Target, the probable chemoreceptor glutamine deamidase CheD from Rhodobacterales: MNSALTPVMRPGHTTPVIQGEHRVSADPDCVLSTLLGSCVTTCLHDPVAKIGGMNHFLVATGAAEESRNQRYGLYAMEVLINALLKLGGSKNRLQAKLFGGAMMSGKMARIGQANSEFALGFLRTEGINVISSSLGGSRARRVKFVPTTGQASLLFVEDMIETPKPLLPVDALRNDVTLF

Starting minibinder, 74 residues: DDDDIRILNIYPFSDDDNTTYQVGLESDNFVIIINYDLFYDDDGERILRITILILDEDVNLRARIRFEFRVRLQ

Here is the predicted structure of the unmutated complex.
């Protein structure tokens, strides 16, 4: 419940963007965030319309599924761009920042490179200027992005174990399952 | 060896009023990524979202399972 006595969202309130989703906003108080291992986030900003958005996607490199996985990455990019156009943006004004693509251990190591190469190639082909990036390496990243200003901040996250907080009293809202 | 499950990462962090944990689990047959996100939504409600990504042995995404809960304020 939200009331006049309940604290309103403070400046800097963050909304997470998870794998397979995107978020666009024209709200100057909106901050989007995401946690990235081998996945990539694309942050797009239209500095004239003062809007922006973020996606979070995974591109797998399996040979039998390559066209399907590239189609998934294309979809994630196109949906983000189209959402910005619907919000009043212009494709030729979009500026991009890219983050993620870490070469994590195990099977995920190869995915980080592939995701980075896909994102850069897509944006180059679309004529969207990449004005900053932090891709590759071996560490996860926490990214925060302000859609209306295009400002992004980056924190490298160390792999450490922390005691989980106790379970909270909750009411179920929704469950969903998506198969791919 | 093929049935062994390895923890890839655990990334706890908090920023403002948000808390995130991410756990990665890998075996020869699958990768599972679990996100725990505690945040305020656009309406000011306190939300707990748990997201589970299931990837196959070639690291293709096969399923996303999402649970959302409203956190009751004390």
């Amino acid at each position: 419940m939200n009331s006049a006595l309940t604290p309103v969202m403070r400046p800097g309130h963050t909304t997470p963007v998870i794998q397979g989703e995107h978020r666009v906003s024209a709200d100057p108080d909106c901050v989007l965030s995401t946690l990235l291992g081998s996945c990539v986030t694309t942050c797009l900003h239209d500095p004239v319309a003062k809007i922006g958005g973020m996606n979070h996607f995974l591109v797998a490199t399996g040979a039998a599924e390559e066209s399907r996985n590239q189609r998934y990455g294309l979809y994630a990019m196109e949906v983000l761009i189209n959402a910005l156009l619907k919000l009043g943006g212009s494709k030729n004004r979009l500026q991009a920042k890219l983050f993620g693509g870490a070469m994590m251990s195990g099977k995920m190591a190869r995915i980080g490179q592939a995701n980075s190469e896909f994102a850069l190639g897509f944006l180059r082909t679309e004529g969207i200027n990449v004005i900053s990036s932090s891709l590759g390496g071996s560490r996860a990243r926490r990214v925060k992005f302000v859609p209306t200003t295009g400002q992004a901040s980056l924190l490298f996250v160390e792999d450490m174990i922390e005691t989980p907080k106790p379970l909270l009293p909750v009411d179920a809202l929704r469950n969903d399952v998506t198969l791919f | 060896d093929d049935d062994d499950i390895r923890i890839l990462n655990i990334y706890p962090f908090s920023d403002d009023d948000n808390t995130t944990y991410q756990v990665g689990l890998e075996s020869d047959n699958f990768v599972i990524i679990i996100n725990y996100d505690l945040f305020y939504d656009d309406d000011g409600e306190r939300i707990l979202r748990i997201t589970i990504l299931i990837l196959d042995e070639d690291v293709n995404l096969r399923a996303r399972i999402r649970f959302e809960f409203r956190v009751r304020l004390q």

The site has two main parts. The binder's fifth strand pairs, backbone to backbone, with the target's extended tail from P169 to F180. Its other strands lie across a largely nonpolar surface that includes target I18, L35, L58, M104 and A140, with K107 and R142 at the margins. All structures and binding effects here are model predictions, and experiments might show something different. Changes are always in the binder, and the residues they touch belong to the target.

Round 1 makes F13W, Q22E and L55F in the starting design. Binder F13 packs against L35 and R142, Q22 grazes L35, and L55 rests on L58. The set is predicted to be neutral, so the starting design remains the current lead. Tryptophan keeps R142 but loses L35, glutamate makes only glancing contacts, and phenylalanine adds A60 and I111. Gains and losses may simply cancel.

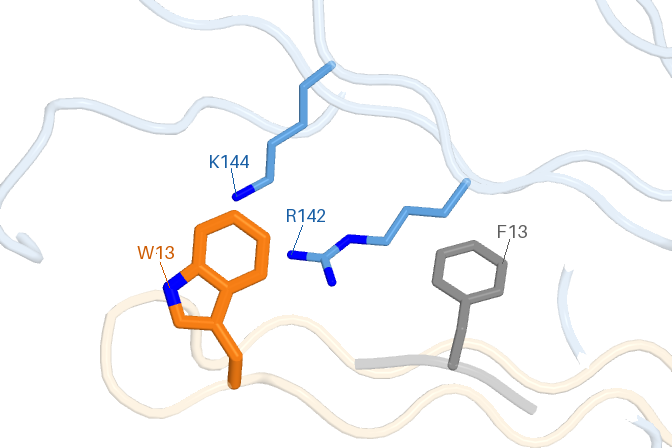
F13W beside target R142 and K144, with the old binder laid onto the new pose; the old side chain is gray, the new one orange and the target's residues blue. In every panel, a dashed line is a polar contact in that particular model; some don't hold up in repeat predictions, and the text doesn't count them.

Round 2 tries L53A, L61F and R70K. The two leucines touch Q19 and F180, respectively, while binder R70 pairs with D171 through its backbone and leans on L173. Computed binding goes down, and the variant cannot be placed reliably. Alanine may give up useful packing, but there are no trustworthy contacts to check.

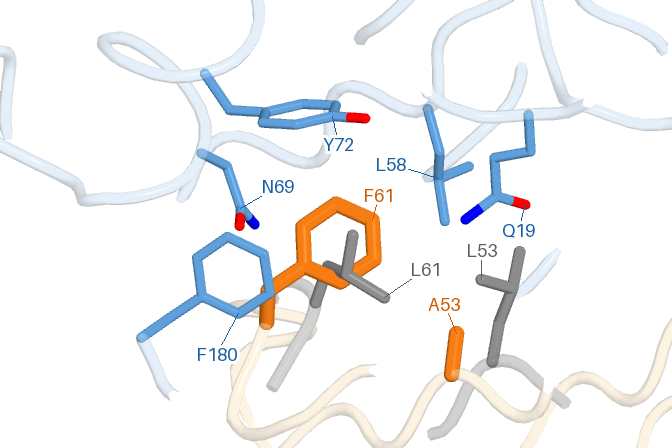
L61F and L53A with target Q19, L58 and F180.

Round 3 combines D16T, E26Q, R64Y and R72T. Binder D16 only brushes the target, E26 forms a salt bridge with K107, R64 lies against F180, and R72 forms a salt bridge with D171. Predicted affinity decreases, with the binding mode uncertain. Removing the charges behind these bridges could contribute.

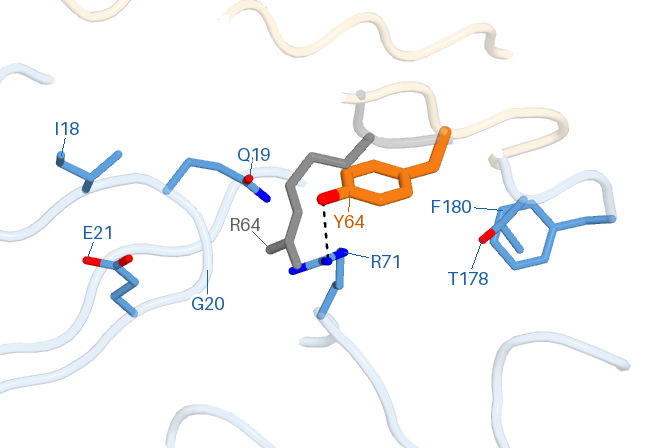
R64Y among target Q19, E21, T178 and F180.

Round 4 changes acidic residues: D28Q, D37M and D42E. Binder D28 and D37 lightly touch K107 and I18, respectively, and D42 pairs with the charge of R23. The combination is predicted to be deleterious and yields no dependable complex. The old contacts offer little explanation.

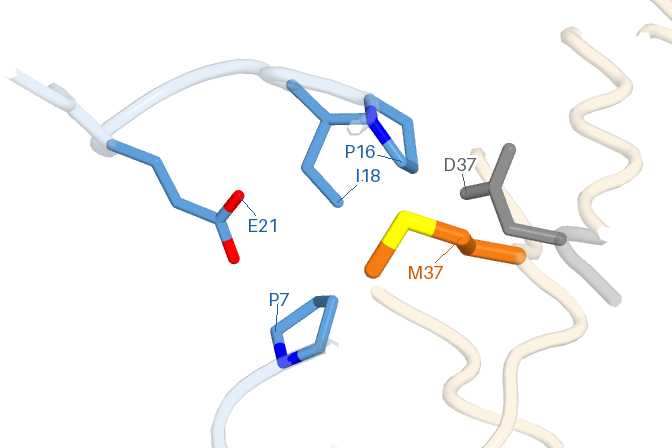
D37M near target P16, I18 and E21.

Round 5 brings N9H, Q22E and F39Y. Binder N9 skims M104 and D159, Q22 skims L35, and F39 sits on P16. Computed binding goes up, and this becomes the current lead. Histidine packs against M108, as binder L8 and V31 now do, while tyrosine keeps P16 and glutamate remains peripheral. Better cover of the nonpolar methionine is a plausible reason, although no change is tested alone.

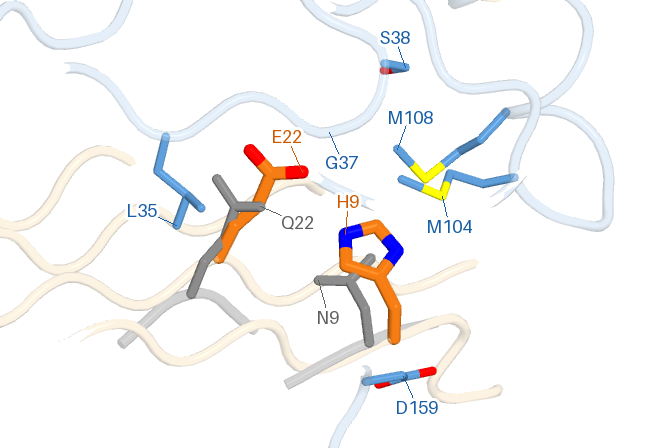
N9H and Q22E with target L35, G37, S38, M104 and M108.

Round 6 tests H9L, F13Q and Y21L. In the current lead, H9 touches M108, F13 lies against R142 and L155, and Y21 meets T163. Predicted affinity falls, and no convincing pose emerges. Each change removes a ring, so the loss of flat packing surfaces may matter.

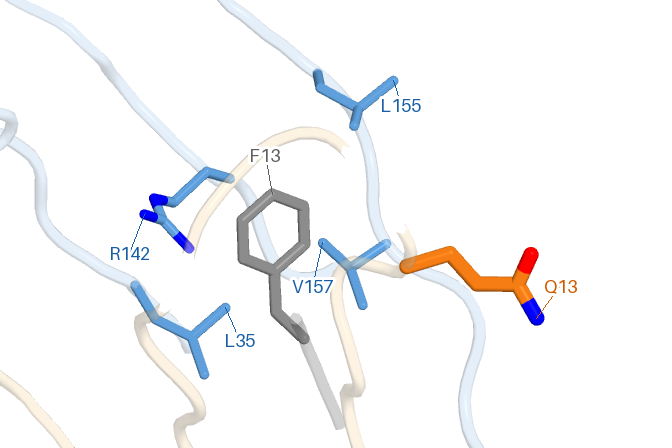
F13Q near target R142 and L155, with the variant laid onto the earlier design's pose.

In round 7 the changes are Y39H, E57R and R64K. Binder Y39 covers P16, E57 is just within reach of K107, and R64 pairs with the T178 backbone while touching F180. The set is predicted to be deleterious, though its placement is doubtful. Reversing a charge near target K107 could cause repulsion, and lysine lacks arginine's flat end for lying against F180.

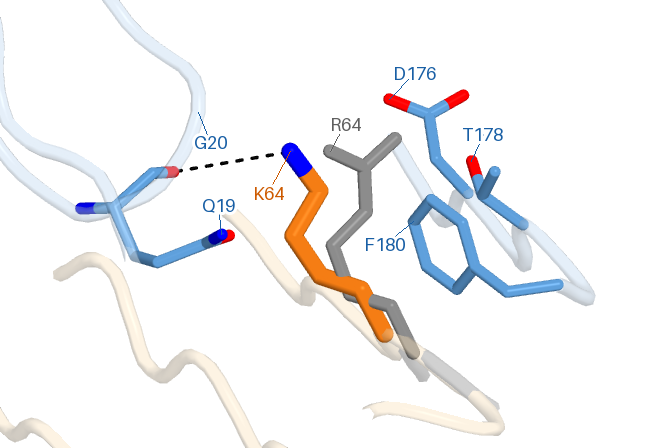
R64K beside target Q19, T178 and F180.

Round 8 introduces R49Y, F67S and R72N. Binder R49 touches I18 and forms a salt bridge with E21, F67 rests on N175, and R72 holds both the P169 backbone and the D171 side chain. Computed binding is about unchanged, and the current lead stays. Tyrosine keeps I18, serine hydrogen-bonds to N175, and asparagine keeps the backbone pairing while hydrogen-bonding to D171. These substitutes apparently make up for the lost salt bridges.

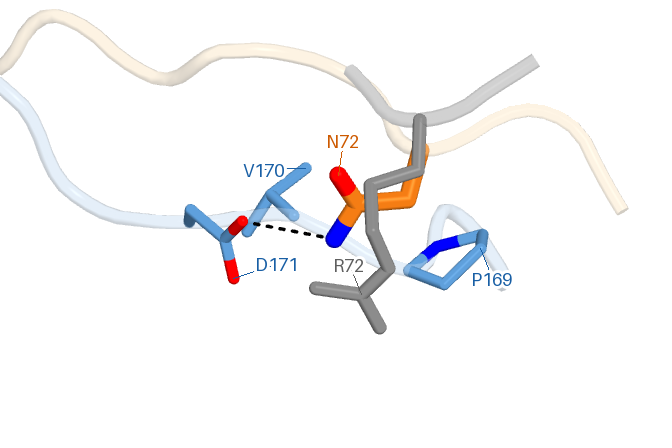
R72N alongside target P169, V170 and D171.

Round 9 makes Y11F, I33M and R70Y. Binder Y11 packs among M104, A140, E158 and D159, I33 touches M108, and R70 contacts D171 and L173. The result is predicted to be neutral, and the changes are not kept. Phenylalanine retains the tyrosine's neighbors, suggesting that the hydroxyl is dispensable. Methionine adds L58, while the new tyrosine loses L173 but preserves the backbone bond to D171.

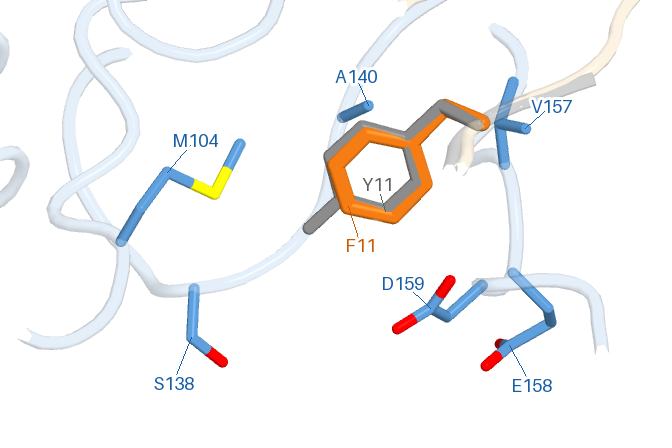
Y11F among target M104, A140, E158 and D159.

Round 10 tries D15I, D37N and F69M. Binder D15 forms a salt bridge with K144, D37 lies against I18, and F69 spans V170, D171 and A172. Predicted affinity decreases, without a well-defined complex. Losing either the charge pair or the broad ring along the tail could be responsible.

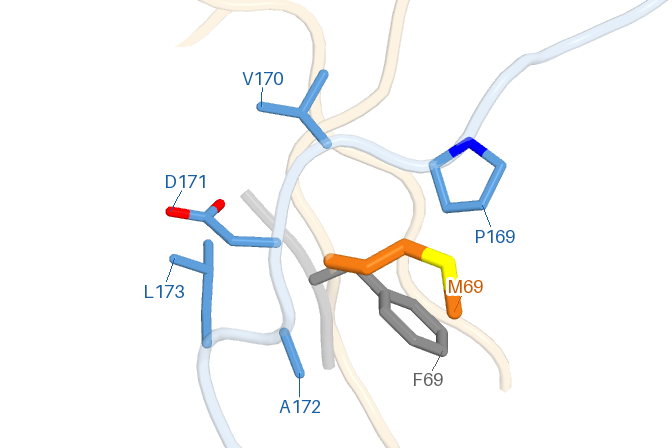
F69M beside the target stretch from P169 to L173.

Round 11 combines Y11T, I47M and R72Y. Binder Y11 occupies the patch by M104 and A140, I47 grazes L173, and R72 engages P169 through D171. Computed binding goes down, and the pose is unreliable. Threonine may be too small for a patch that accommodates either tyrosine or phenylalanine, though the other changes could share the cost.

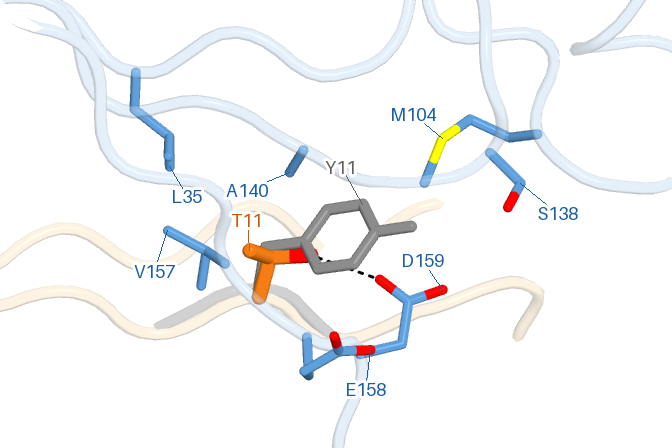
Y11T with target L35, M104, A140 and V157.

Round 12 makes F13Y, T20A, E26N and R64K. The old residues touch R142 and L155, L35, G106 and K107, and T178 and F180, in that order. These changes are predicted to be deleterious, leaving the binder's position uncertain. Losing binder E26 or R64 has accompanied a decline before, which makes both suspects.

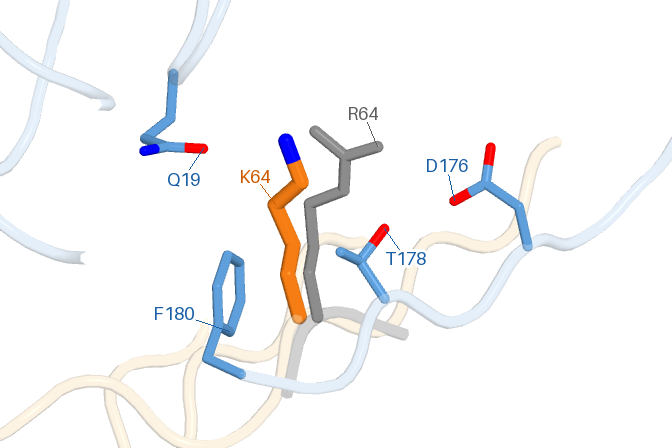
R64K with target Q19, D176, T178 and F180.

Round 13 brings P12G, F13W, R62K and E68Q. Binder P12 packs against M160, and F13 against R142 and L155. Binder R62 pairs with the F180 backbone but sits near the like charge of target R68, while E68 forms a salt bridge with R174. Predicted affinity increases sharply, and all these changes enter the current lead.

Glycine touches the target only lightly, and tryptophan lies against R142 and K144. Lysine forms a salt bridge with target E65 and no longer approaches R68. Glutamine keeps the strand pairing and hydrogen-bonds to R174. Relief of repulsion may help, as may a more adaptable first strand, where binder L8 gains a backbone bond to S105. Since F13W was also in a neutral set, it cannot simply take the credit.

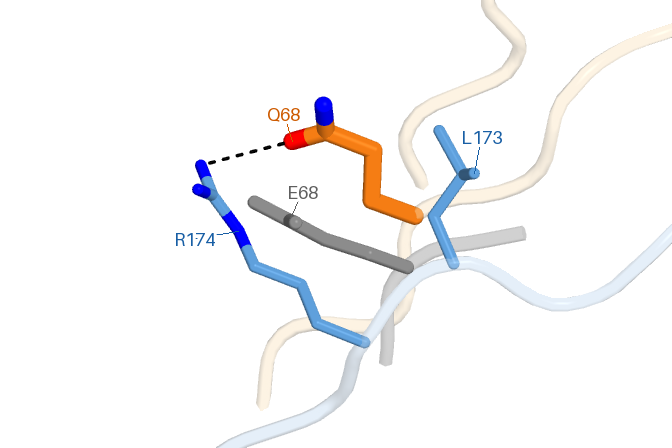
E68Q beside target L173 and R174.

Round 14 tests L8V, I10A and L53F. Binder L8 bonds through its backbone to S105, I10 both pairs with and packs against M160, and L53 touches Q19. Computed binding goes down. The backbone bonds survive and phenylalanine adds L58, but alanine loses the packing on M160, and binder W13 and D15 let go of K144. Strand pairing apparently does not make up for the lost side-chain contacts.

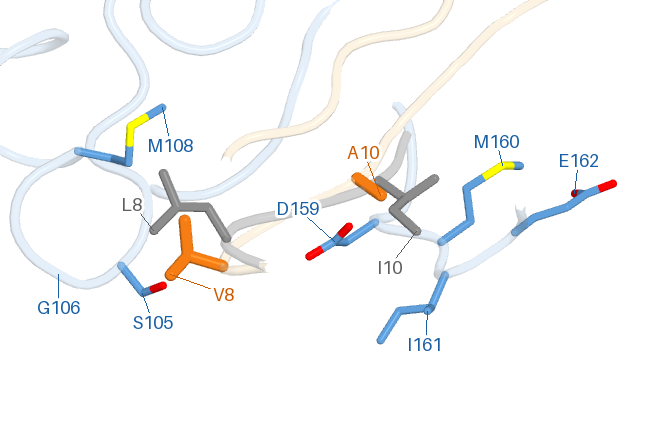
I10A and L8V near target S105, M108, D159 and M160.

Round 15 tries L55F, R64L and Q68N. Binder L55 now just brushes L58, R64 contacts Q19, T178 and F180, and Q68 bonds to L173 and R174. The set is predicted to be deleterious. Phenylalanine again reaches A60 and I111, and asparagine stays paired with the tail. Leucine keeps T178 and finds target Y72, but gives up F180 and the hydrogen bond to the Q19 backbone. That loss may matter, since every set replacing R64 has fared worse.

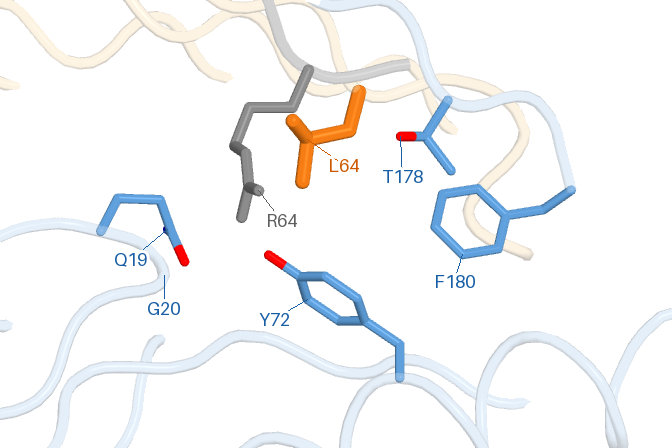
R64L among target Q19, Y72, T178 and F180.

Round 16 makes I10M, Y40Q and A63N. Binder I10 holds M160, Y40 grazes R10 and H13, and A63 lightly touches T178 through F180. Predicted affinity decreases steeply. Methionine keeps M160, glutamine gains a backbone bond to H13, and asparagine finds no steady partner. The pose shifts, and binder contacts with G106, L168 and the P16 backbone disappear. Asparagine is a poor strand former and might disturb the fifth strand, but the local contacts do not explain so large a drop.

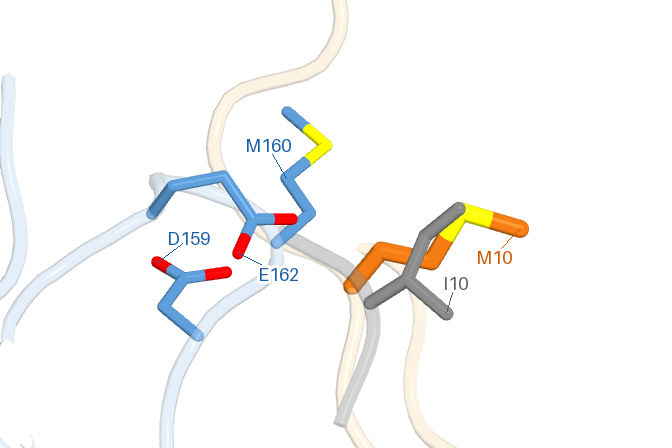
I10M beside target D159, M160 and E162.

Round 17 combines Y11F, T20S and N35F. Binder Y11 packs against L35, M104 and A140 and hydrogen-bonds to the G37 backbone, T20 touches L35, and N35 has no consistent contact. Computed binding goes up, and this becomes the current lead. Binder F11 keeps the nonpolar patch and adds packing on L36 and G37, serine retains L35, and F35 reaches Q19 and C39. A ring at a previously idle position is a likely contributor, though the three changes are not separated.

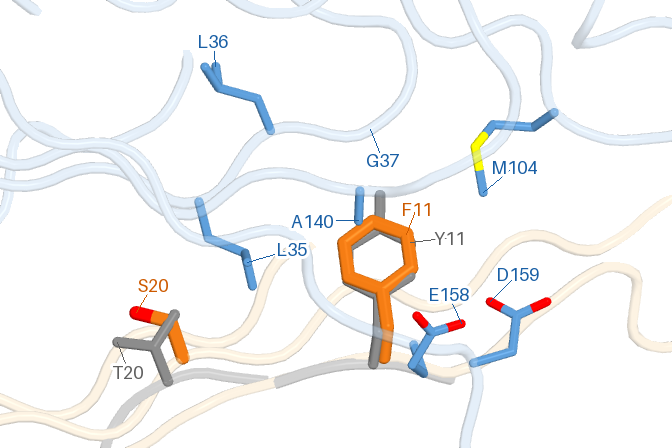
Y11F and T20S with target L35, L36, G37, M104 and A140.

This design is the best of the run, with a confidently modelled interface and predicted binding far above that of the start. It carries N9H, Y11F, P12G, F13W, T20S, Q22E, N35F, F39Y, R62K and E68Q.

Its sequence: DDDDIRILHIFGWSDDDNTSYEVGLESDNFVIIIFYDLYYDDDGERILRITILILDEDVNLKARIRFQFRVRLQ

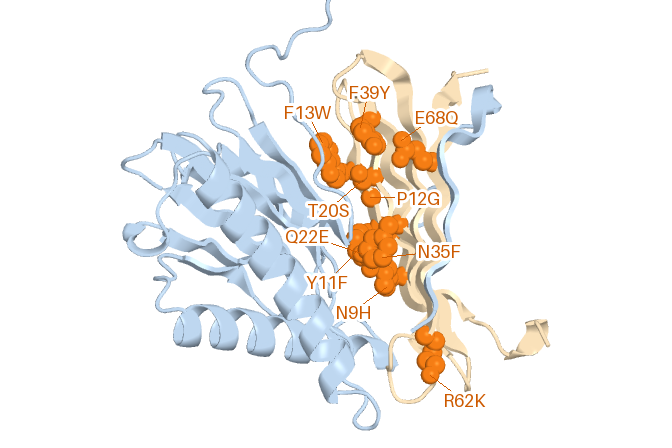
The whole final complex, with the target pale blue, the binder pale orange and side chains that differ from the start as orange spheres.

The predictions favor a binder that pairs a long strand, here positions 62 to 72, with the target's tail. Along it they favor keeping R64 against target F180 and F69 against A172, with lysine at 62 facing target E65. Positions 67, 68, 70 and 72 accept some substitutions that preserve the pairing, and individual salt bridges there can be replaced by hydrogen bonds.

Across the rest of the site, the predictions favor rings: histidine at binder position 9 on target M104 and M108, phenylalanine at 11 between L35, M104 and A140, tryptophan at 13 on R142, phenylalanine at 35 by Q19 and C39, and tyrosine at 39 on P16 and I18. They also favor keeping binder I10 paired with M160, E26 beside K107, and the small residues G12 and A63.

The things to avoid appear to be trading the first strand's rings for smaller side chains, replacing R64, and placing positive charge close to target K107 or R68. Extra packing at binder positions 53 and 55 came with no predicted gain. Because every round made several changes, these preferences are better supported as combinations than one residue at a time.